Client: The target is a DUF4194 domain-containing protein from Bacteroidota; the stretch used, possibly one domain of it, is MENNDSKSINYDFLLSDYSQQVFSKLDYALKDGVHLQRNGSDPELYTYLERYEHELKPYYQKLFGVRLEKKGEGDEQYFFLDYHSVERSGIPEIHKHNLKNEHIIIGLIIYKIIFFDGNIELNSIKKLKQKITLDYEEYEQGLVKLIAKSSDSARVNEDDIQIDKEVEGALRQFEKLGWLYRKQDHFELLASFQRLLYVYEDVIKNIDEIIARYQ
The starting binder, a nanobody, is QVQLQESGGGSVQAGGSLTLSCAASGYTYNINISGWFRQAPGKENEGVAAILKLTGITTYADSVKGRFTISRDNAKDTVYLRMNSLKPEDTAIYYCASSTGISFSRSAISYWGQGTQVTVSS

Predicted complex (target, then binder):
Amino acid sequence: MENNDSKSINYDFLLSDYSQQVFSKLDYALKDGVHLQRNGSDPELYTYLERYEHELKPYYQKLFGVRLEKKGEGDEQYFFLDYHSVERSGIPEIHKHNLKNEHIIIGLIIYKIIFFDGNIELNSIKKLKQKITLDYEEYEQGLVKLIAKSSDSARVNEDDIQIDKEVEGALRQFEKLGWLYRKQDHFELLASFQRLLYVYEDVIKNIDEIIARYQ
Amino acid sequence: QVQLQESGGGSVQAGGSLTLSCAASGYTYNINISGWFRQAPGKENEGVAAILKLTGITTYADSVKGRFTISRDNAKDTVYLRMNSLKPEDTAIYYCASSTGISFSRSAISYWGQGTQVTVSS
Repeated sequence: MENNDSKSINYDFLLSDYSQQVFSKLDYALKDGVHLQRNGSDPELYTYLERYEHELKPYYQKLFGVRLEKKGEGDEQYFFLDYHSVERSGIPEIHKHNLKNEHIIIGLIIYKIIFFDGNIELNSIKKLKQKITLDYEEYEQGLVKLIAKSSDSARVNEDDIQIDKEVEGALRQFEKLGWLYRKQDHFELLASFQRLLYVYEDVIKNIDEIIARYQ
Repeated sequence: QVQLQESGGGSVQAGGSLTLSCAASGYTYNINISGWFRQAPGKENEGVAAILKLTGITTYADSVKGRFTISRDNAKDTVYLRMNSLKPEDTAIYYCASSTGISFSRSAISYWGQGTQVTVSS
């Protein structure tokens, strides 16, 4: 009966037929680290999130200790969960969303190839794989060692690393995260990919030097 | 709806300079990358330069690196292409382009300008 000054969470949004159809899929996607945007793979999740943003923000903050974050502008806004309660000095927050370190390396290489090497119009997965193979042919050992060192396990065998498989694995993870769109051989980087670029800009500029040091 | 208006095209002798401008108007919130394509007579359209709105990172085609500079004035929603050391091969119609993603391939472009002619004589 007491009406305190504290703000309470409104859970009534969960009772709607709309929430009963969509909320669990949204909740799993967010907790899996998916970045949701209007032109992503699941626009219905974005529409639901946009409708209930005001209710969902305190829901995640108070019940789970995580922030529902919104970045970008206008129709290119994207949402994701930010796990503030698990802070790690020098470790980007995106690692906490099942993004593997070896896939981060591939993402930095993709960015460097497109934005620093002048492959402005690159949108073919086959051509991307060919470009990576050609650009790193003489530095393959360095790239393999960097991938192995970046893995969560020091027991990753360098002989088992195949660059084409690592590239394909990274592309599947980025698609799962909502960072890129792909269809057959075609790919496009979505606005949410900028999270990688924003965090790792200086590393991207120097990625070839870093790989060479591992030779 | 976004409209892109180019200006600054014209004729110049080889070795000269020109600066193109592209003013964006309308709902520009969702633009994340802007830049320039060009189409020379009898050739396919090609990407020239692009700039990311959020980070200011720029990229250039190999044929123009070191000669062209792209920049952005966020207050005016205007993108500039400064073209130095122009060559006859740079003769083309230059199109301003922008996208709501961050890919700058022709299929990824959301909005196109009408084009402005640049002519470089020997």

Consultant: All structures and effects discussed here come from computed models scored at the binding interface; none is measured.

Client: Numbering each chain straight through, the first candidate carries Tyr29Gln and Ile102Asn. In the baseline, binder Tyr29, in CDR1, rests on target Glu73. Ile102, in CDR3, pairs backbone to backbone with target Leu189 and lies against Leu189, Phe193 and Gln194. Keep, cut, or indifferent?

Consultant: Cut; predicted binding worsens by a large margin. The model no longer settles on a trustworthy placement, so there are no new contacts to read. A likely factor is that Asn102 puts a polar side chain where an oily one met Leu189 and Phe193, though the pair was only tried together.

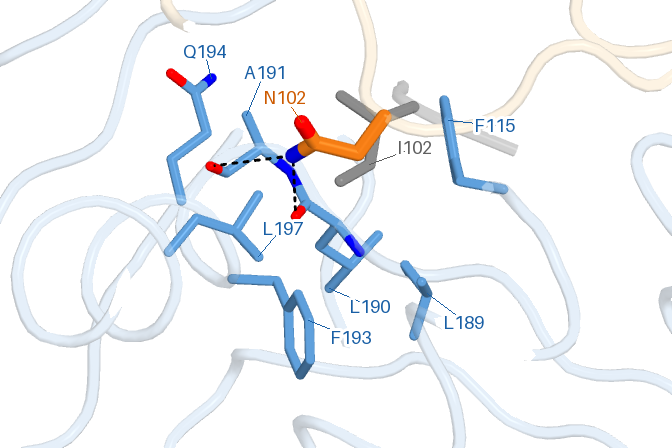
Ile102Asn near target residues Leu189, Phe193 and Gln194, with the old side chain gray, the new one orange and the target blue. Throughout, dashed lines are the polar contacts of just the one model drawn; the text counts only contacts that most of the models share.

Client: Next, Leu52Trp, Phe104Trp and Ser107Gln. Leu52, in CDR2, sits on target Phe115. Phe104, in CDR3, only grazes Ile120 and Glu121, and Ser107, also in CDR3, hydrogen-bonds to Asn123. True or false: this candidate boosts the binder's affinity for the target?

Consultant: False; modelled affinity drops a long way, and the baseline stands. Again no reliable pose emerges. All three new side chains are larger than the old ones, so crowding is a plausible cause, but which substitution matters most can't be told.

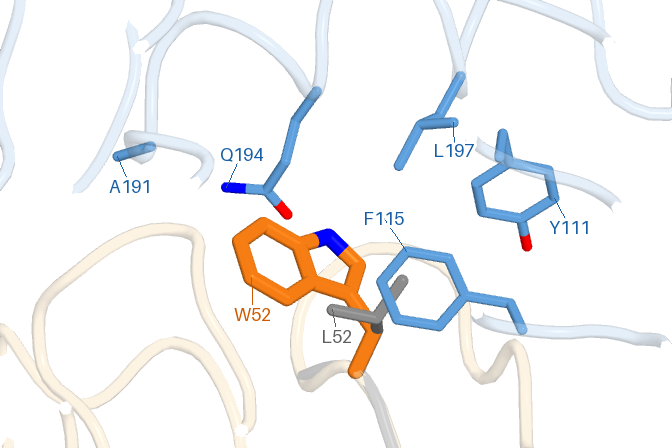
Leu52Trp, laid onto the baseline's pose, near target residues Tyr111, Phe115 and Gln194.

Client: Ser103Leu with Ser107Ala, both in CDR3. Ser103 touches target Glu188, and its side chain hydrogen-bonds to the backbone of Leu189. Ser107 bonds to Asn123. Is binding up, down, or flat?

Consultant: Down, and far down, by prediction. Neither substitution is carried forward, and the model offers no dependable view of the new contacts. Leu and Ala side chains can't form hydrogen bonds, so losing those two links probably contributes.

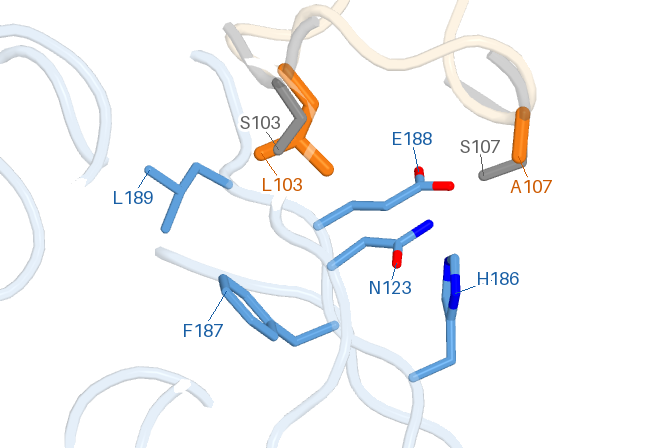
Ser103Leu and Ser107Ala, laid onto the baseline's pose, near target residues Asn123, Glu188 and Leu189.

Client: Now Tyr29Met, Thr100Tyr and Phe104Tyr. Tyr29 rests on target Glu73; Thr100, in CDR3, hydrogen-bonds to Glu76 and lies against it; Phe104 makes its light contact with Ile120 and Glu121. Does this give a stronger or a weaker binder?

Consultant: Much weaker, as modelled, so the baseline is unchanged. The complex loses its well-defined arrangement. Tyr is far bulkier than Thr and may not fit beside Glu76, but the other two substitutions could share the blame.

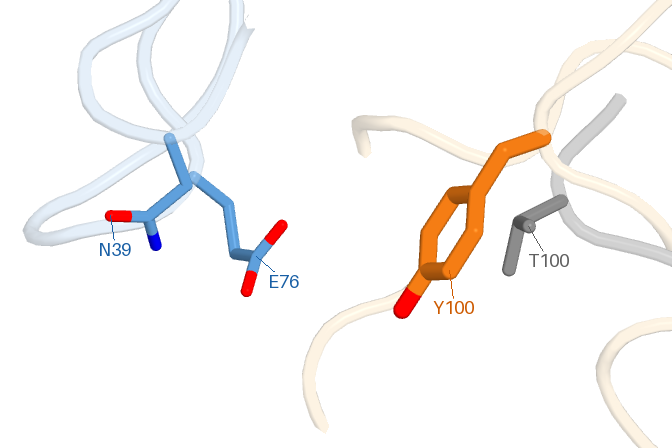
Thr100Tyr near target residues Asn39 and Glu76.

Client: Give me a call on Ile102Ala, Phe104Val and Arg106Lys, all in CDR3. Ile102 has its backbone pairing with target Leu189 and its contacts with Phe193 and Gln194. Phe104 grazes Ile120 and Glu121, and Arg106 grazes Glu121.

Consultant: Cut; expected binding is far worse. No placement can be trusted here either. Ala102 and Val104 are both smaller than what they replace, which probably leaves less oily surface against the target. Arg106Lys keeps the positive charge, but its own effect isn't isolated.

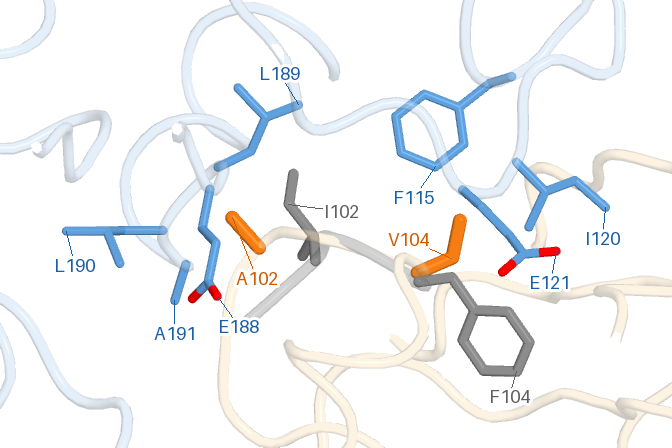
Ile102Ala and Phe104Val, laid onto the baseline's pose, near target residues Ile120, Glu121 and Leu189.

Client: True or false: Asn32Tyr, Leu52Trp and Ile102Val together raise affinity? Asn32, in CDR1, contacts target Glu76; Leu52 covers Phe115; Ile102 spans Leu189, Phe193 and Gln194.

Consultant: False; computed affinity falls heavily, and all three are dropped. The interface isn't resolved with any confidence. Tyr32 and Trp52 both add bulk, which may be more than these spots accept. Val102 is only a little smaller than Ile, and its share is unknown.

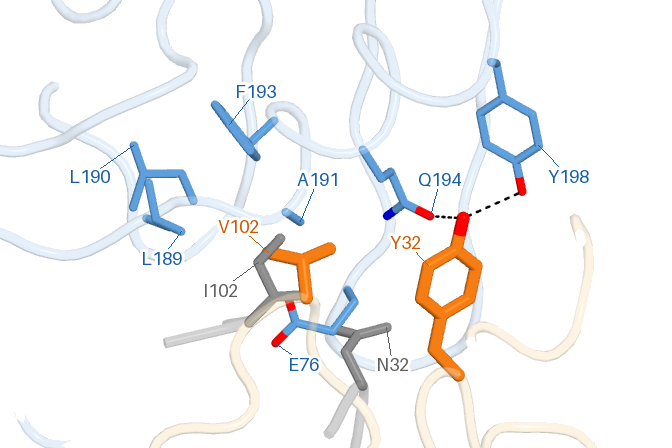
Ile102Val and Asn32Tyr near target residues Glu76, Leu189, Phe193 and Gln194.

Client: Tyr29Thr and Thr58Ile. Tyr29 lies on target Glu73, while Thr58, in CDR2, has only a slight touch on Phe115. Up, down, or flat?

Consultant: Down, by a large predicted margin, leaving the baseline as it was. The model can't say where the new side chains land. Nor do the old contacts, both modest, explain so big a drop.

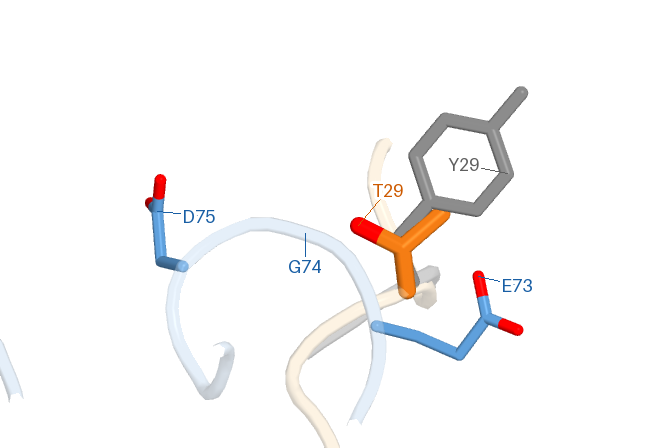
Tyr29Thr, laid onto the baseline's pose, near target residues Glu73, Gly74 and Asp75.

Client: If Asn30Ser, Ile57Leu and Ile102Leu are made, is the result stronger or weaker? Asn30, in CDR1, touches target Asp75; Ile57, in CDR2, touches Tyr111; Ile102 holds its place on Leu189, Phe193 and Gln194.

Consultant: Weaker, the prediction says, though the loss is less severe than a collapse, and this time the pose is readable. Leu102 keeps every contact Ile102 had, including the backbone pairing. Ser30 just brushes Glu73 and Glu76. Leu57 leaves Tyr111 for Phe115 and Phe116, and that shift may be the cost, though the trio isn't separated. The baseline stays.

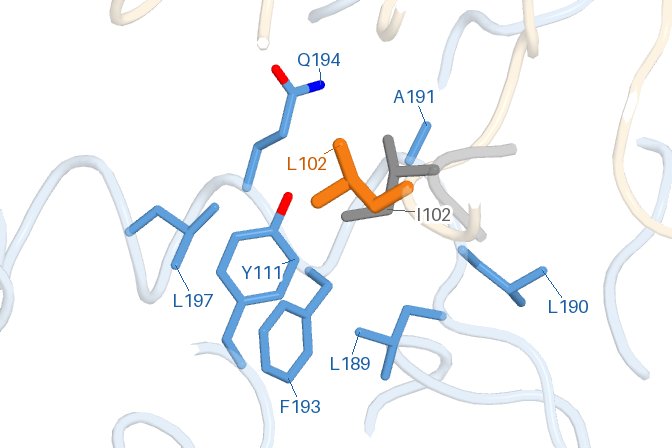
Ile102Leu near target residues Leu189, Phe193 and Gln194.

Client: Your call on Tyr27Gly, Leu52Val and Ser107Arg: keep, cut, or indifferent? Tyr27, in CDR1, skims target Gly74; Leu52 sits on Phe115; Ser107 bonds to Asn123.

Consultant: Cut; binding is predicted to be far worse, without a credible pose. Arg107 is long and charged where a small Ser sat, a likely source of trouble. Val52 also offers Phe115 less surface than Leu, so the blame stays shared.

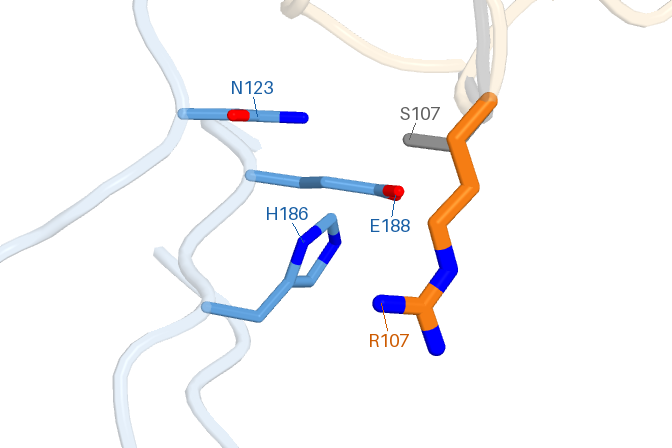
Ser107Arg, laid onto the baseline's pose, near target residues Asn123, His186 and Glu188.

Client: True or false: Phe104Thr, Ser105Asn and Ser107Arg improve affinity? Phe104 grazes target Ile120 and Glu121, Ser105 touches Glu121 and Asn123, and Ser107 bonds to Asn123.

Consultant: False; modelled affinity goes sharply down, and the baseline holds. The new contacts can't be read. Three neighbouring CDR3 residues change at once, and swapping Phe104 for a small polar Thr probably removes useful oily surface, but nothing here singles it out.

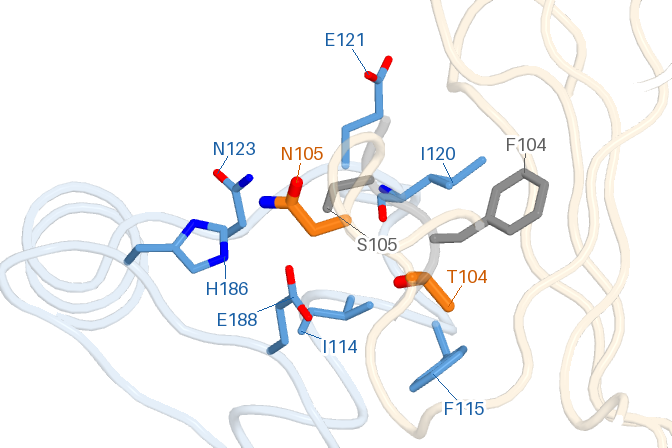
Ser105Asn and Phe104Thr, laid onto the baseline's pose, near target residues Ile120, Glu121 and Asn123.

Client: Leu54Ile, Thr55Phe and Ile102Leu. In CDR2, Leu54 lies on target Gln194 and Thr55 has no steady contact. Ile102 has its usual set around Leu189. Up, down, or flat?

Consultant: Up, by prediction, and all three join the baseline. Phe55 now covers Leu197, Tyr198, Glu201 and Lys205, and Ile54 reaches Leu197 and Tyr198. Leu102 keeps the old contacts, and unchanged Ile33 gains one with Phe115. The likeliest reason is the large aromatic side chain on a previously unused patch, though the three come as a set.

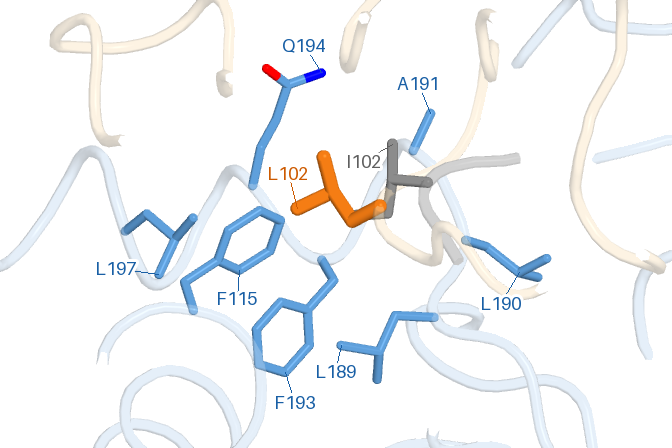
Ile102Leu near target residues Leu189, Phe193 and Gln194.

Client: On that new baseline, Tyr29Asp and Arg106Ser. Tyr29 now barely meets target Glu73, and Arg106 barely meets Glu121. A stronger binder or a weaker one?

Consultant: Stronger, as computed, and both are kept. Asp29 lies against Glu73, Ser106 still only skims Glu121, and Ile33 loses Phe115. The contacts don't explain the gain: Asp29 brings a negative charge close to another, and Arg106Ser gives up a positive charge near Glu121.

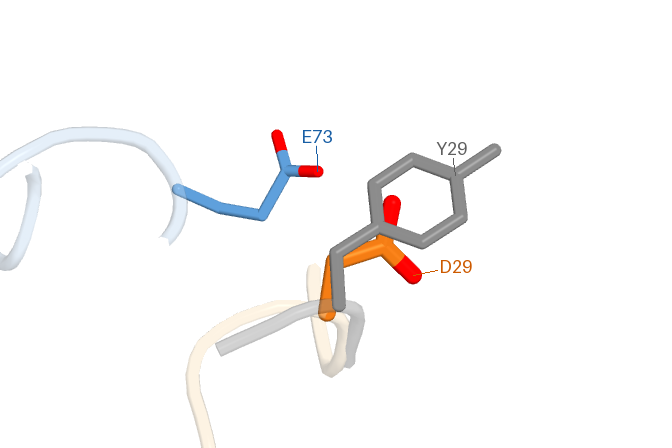
Tyr29Asp near target residue Glu73.

Client: Give me a call on Asn30Ser, Ser99Asn and Ser110Ala. Asn30 now touches target Glu76; Ser99 and Ser110, both in CDR3, have no steady contact with the target.

Consultant: Keep; binding is expected to improve, and the baseline takes in all three. Ser30 moves to Glu73, while Asn99 and Ala110 still touch nothing steadily. Elsewhere, the side chain of framework Lys65 gains a hydrogen bond to the backbone of Asp117. That link may help, but these shifts are too small to account for the result with confidence.

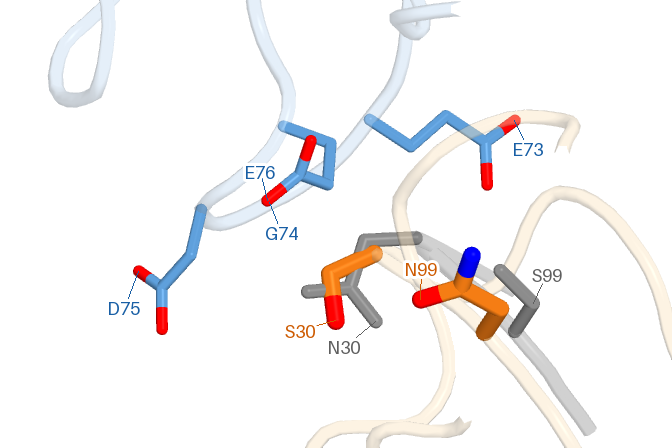
Asn30Ser and Ser99Asn near target residues Glu73 and Glu76.

Client: True or false: Ser30Gly, Phe55His and Ser105Trp boost affinity? Ser30 lies on target Glu73, Phe55 on Leu197, Tyr198 and Glu201, and Ser105 on Glu121 and Asn123.

Consultant: False; predicted affinity drops steeply, so none is adopted. The binder docks differently: His55 meets Leu108, Ile204 and Ile207, Gly30 barely reaches Tyr198, and the Trp105 side chain hydrogen-bonds to the backbone of Phe116. Trp is much bulkier than Ser and may not fit the old arrangement, but any of the three could have upset it.

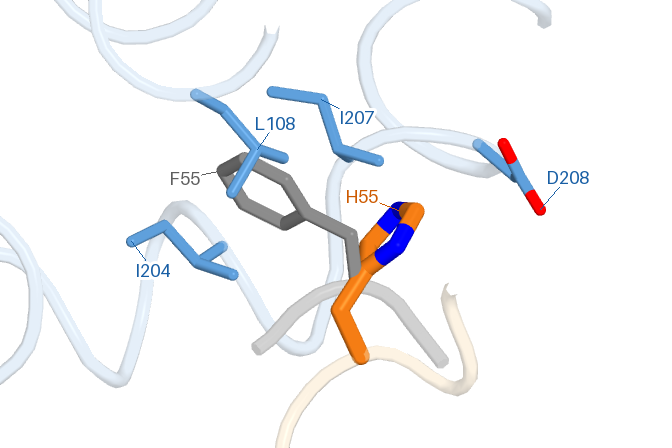
Phe55His near target residues Leu108, Ile204 and Ile207, with the old binder laid onto the new pose.

Client: Asn32Ser, Phe55Leu and Ala108Ser. Asn32 grazes target Ala191 and Gln194, Phe55 covers Leu197, Tyr198 and Glu201, and Ala108, in CDR3, touches Glu188. Up, down, or flat?

Consultant: Down, and by a lot, in the prediction; the baseline is kept. Leu55 holds only Leu197, and Ile54 loses its own contact there. Ser32 and Ser108 touch what their predecessors did, and Ser105 gains a hydrogen bond to Asn123. The smaller, non-aromatic Leu55 is the likeliest weak point, though not proven alone.

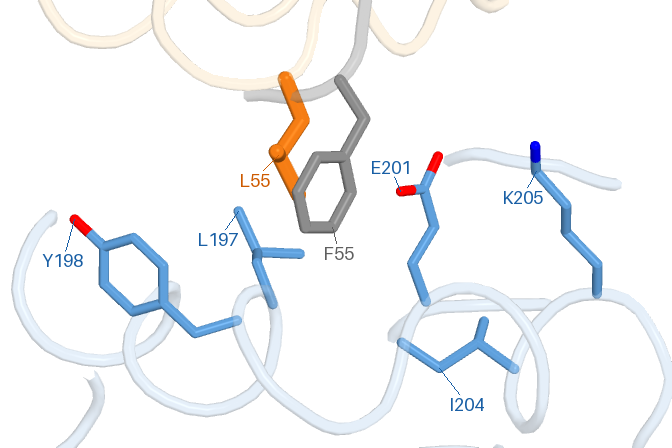
Phe55Leu near target residues Leu197, Tyr198 and Glu201.

Client: So which design comes out best overall?

Consultant: The baseline with Tyr29Asp, Asn30Ser, Leu54Ile, Thr55Phe, Ser99Asn, Ile102Leu, Arg106Ser and Ser110Ala, predicted to be far better than the start: QVQLQESGGGSVQAGGSLTLSCAASGYTDSINISGWFRQAPGKENEGVAAILKIFGITTYADSVKGRFTISRDNAKDTVYLRMNSLKPEDTAIYYCASNTGLSFSSSAIAYWGQGTQVTVSS

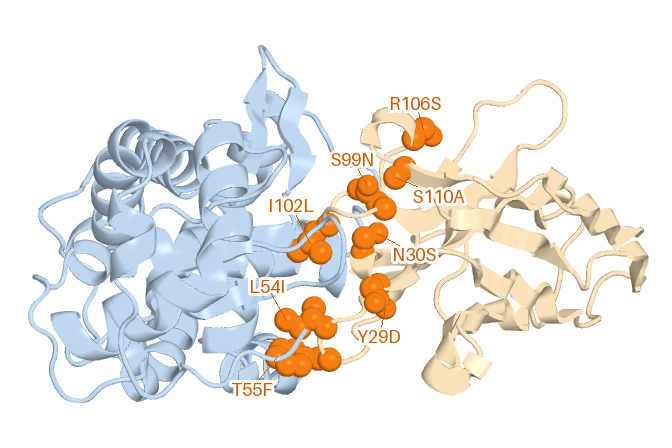
The whole final complex, with the target pale blue, the binder pale orange and the side chains that differ from the start shown as orange spheres.

Client: What does this target want from a binder?

Consultant: The predictions favor oily side chains at the centre. Position 102 suits Leu or Ile against target Leu189 and Phe193; sets carrying Asn, Ala or Val there all fail. Leu52 belongs on Phe115, since sets with Trp or Val fail, and Ile57 on Tyr111. Ile54 and Phe55 cover the helix around Leu197 and Tyr198, where an aromatic at 55 looks better than His or Leu.

Around that core, small polar side chains fit best. Thr59 hydrogen-bonds to the backbone of Ile114 and Phe115, Thr100 to Glu76, and Ser103 to the backbone of Leu189. Ser105 and Ser107 sit near Asn123, and no replacement tried at either survives. Phe104 is also best left alone, despite its light contact.

At the edge, Asp29 and Ser30 are favored beside Glu73, for reasons the contacts don't settle. Avoid bulk at 52, 100 and 105, polar groups at 102, and Arg at 107. Most of these substitutions were tried in groups, so treat each warning as likely, not isolated.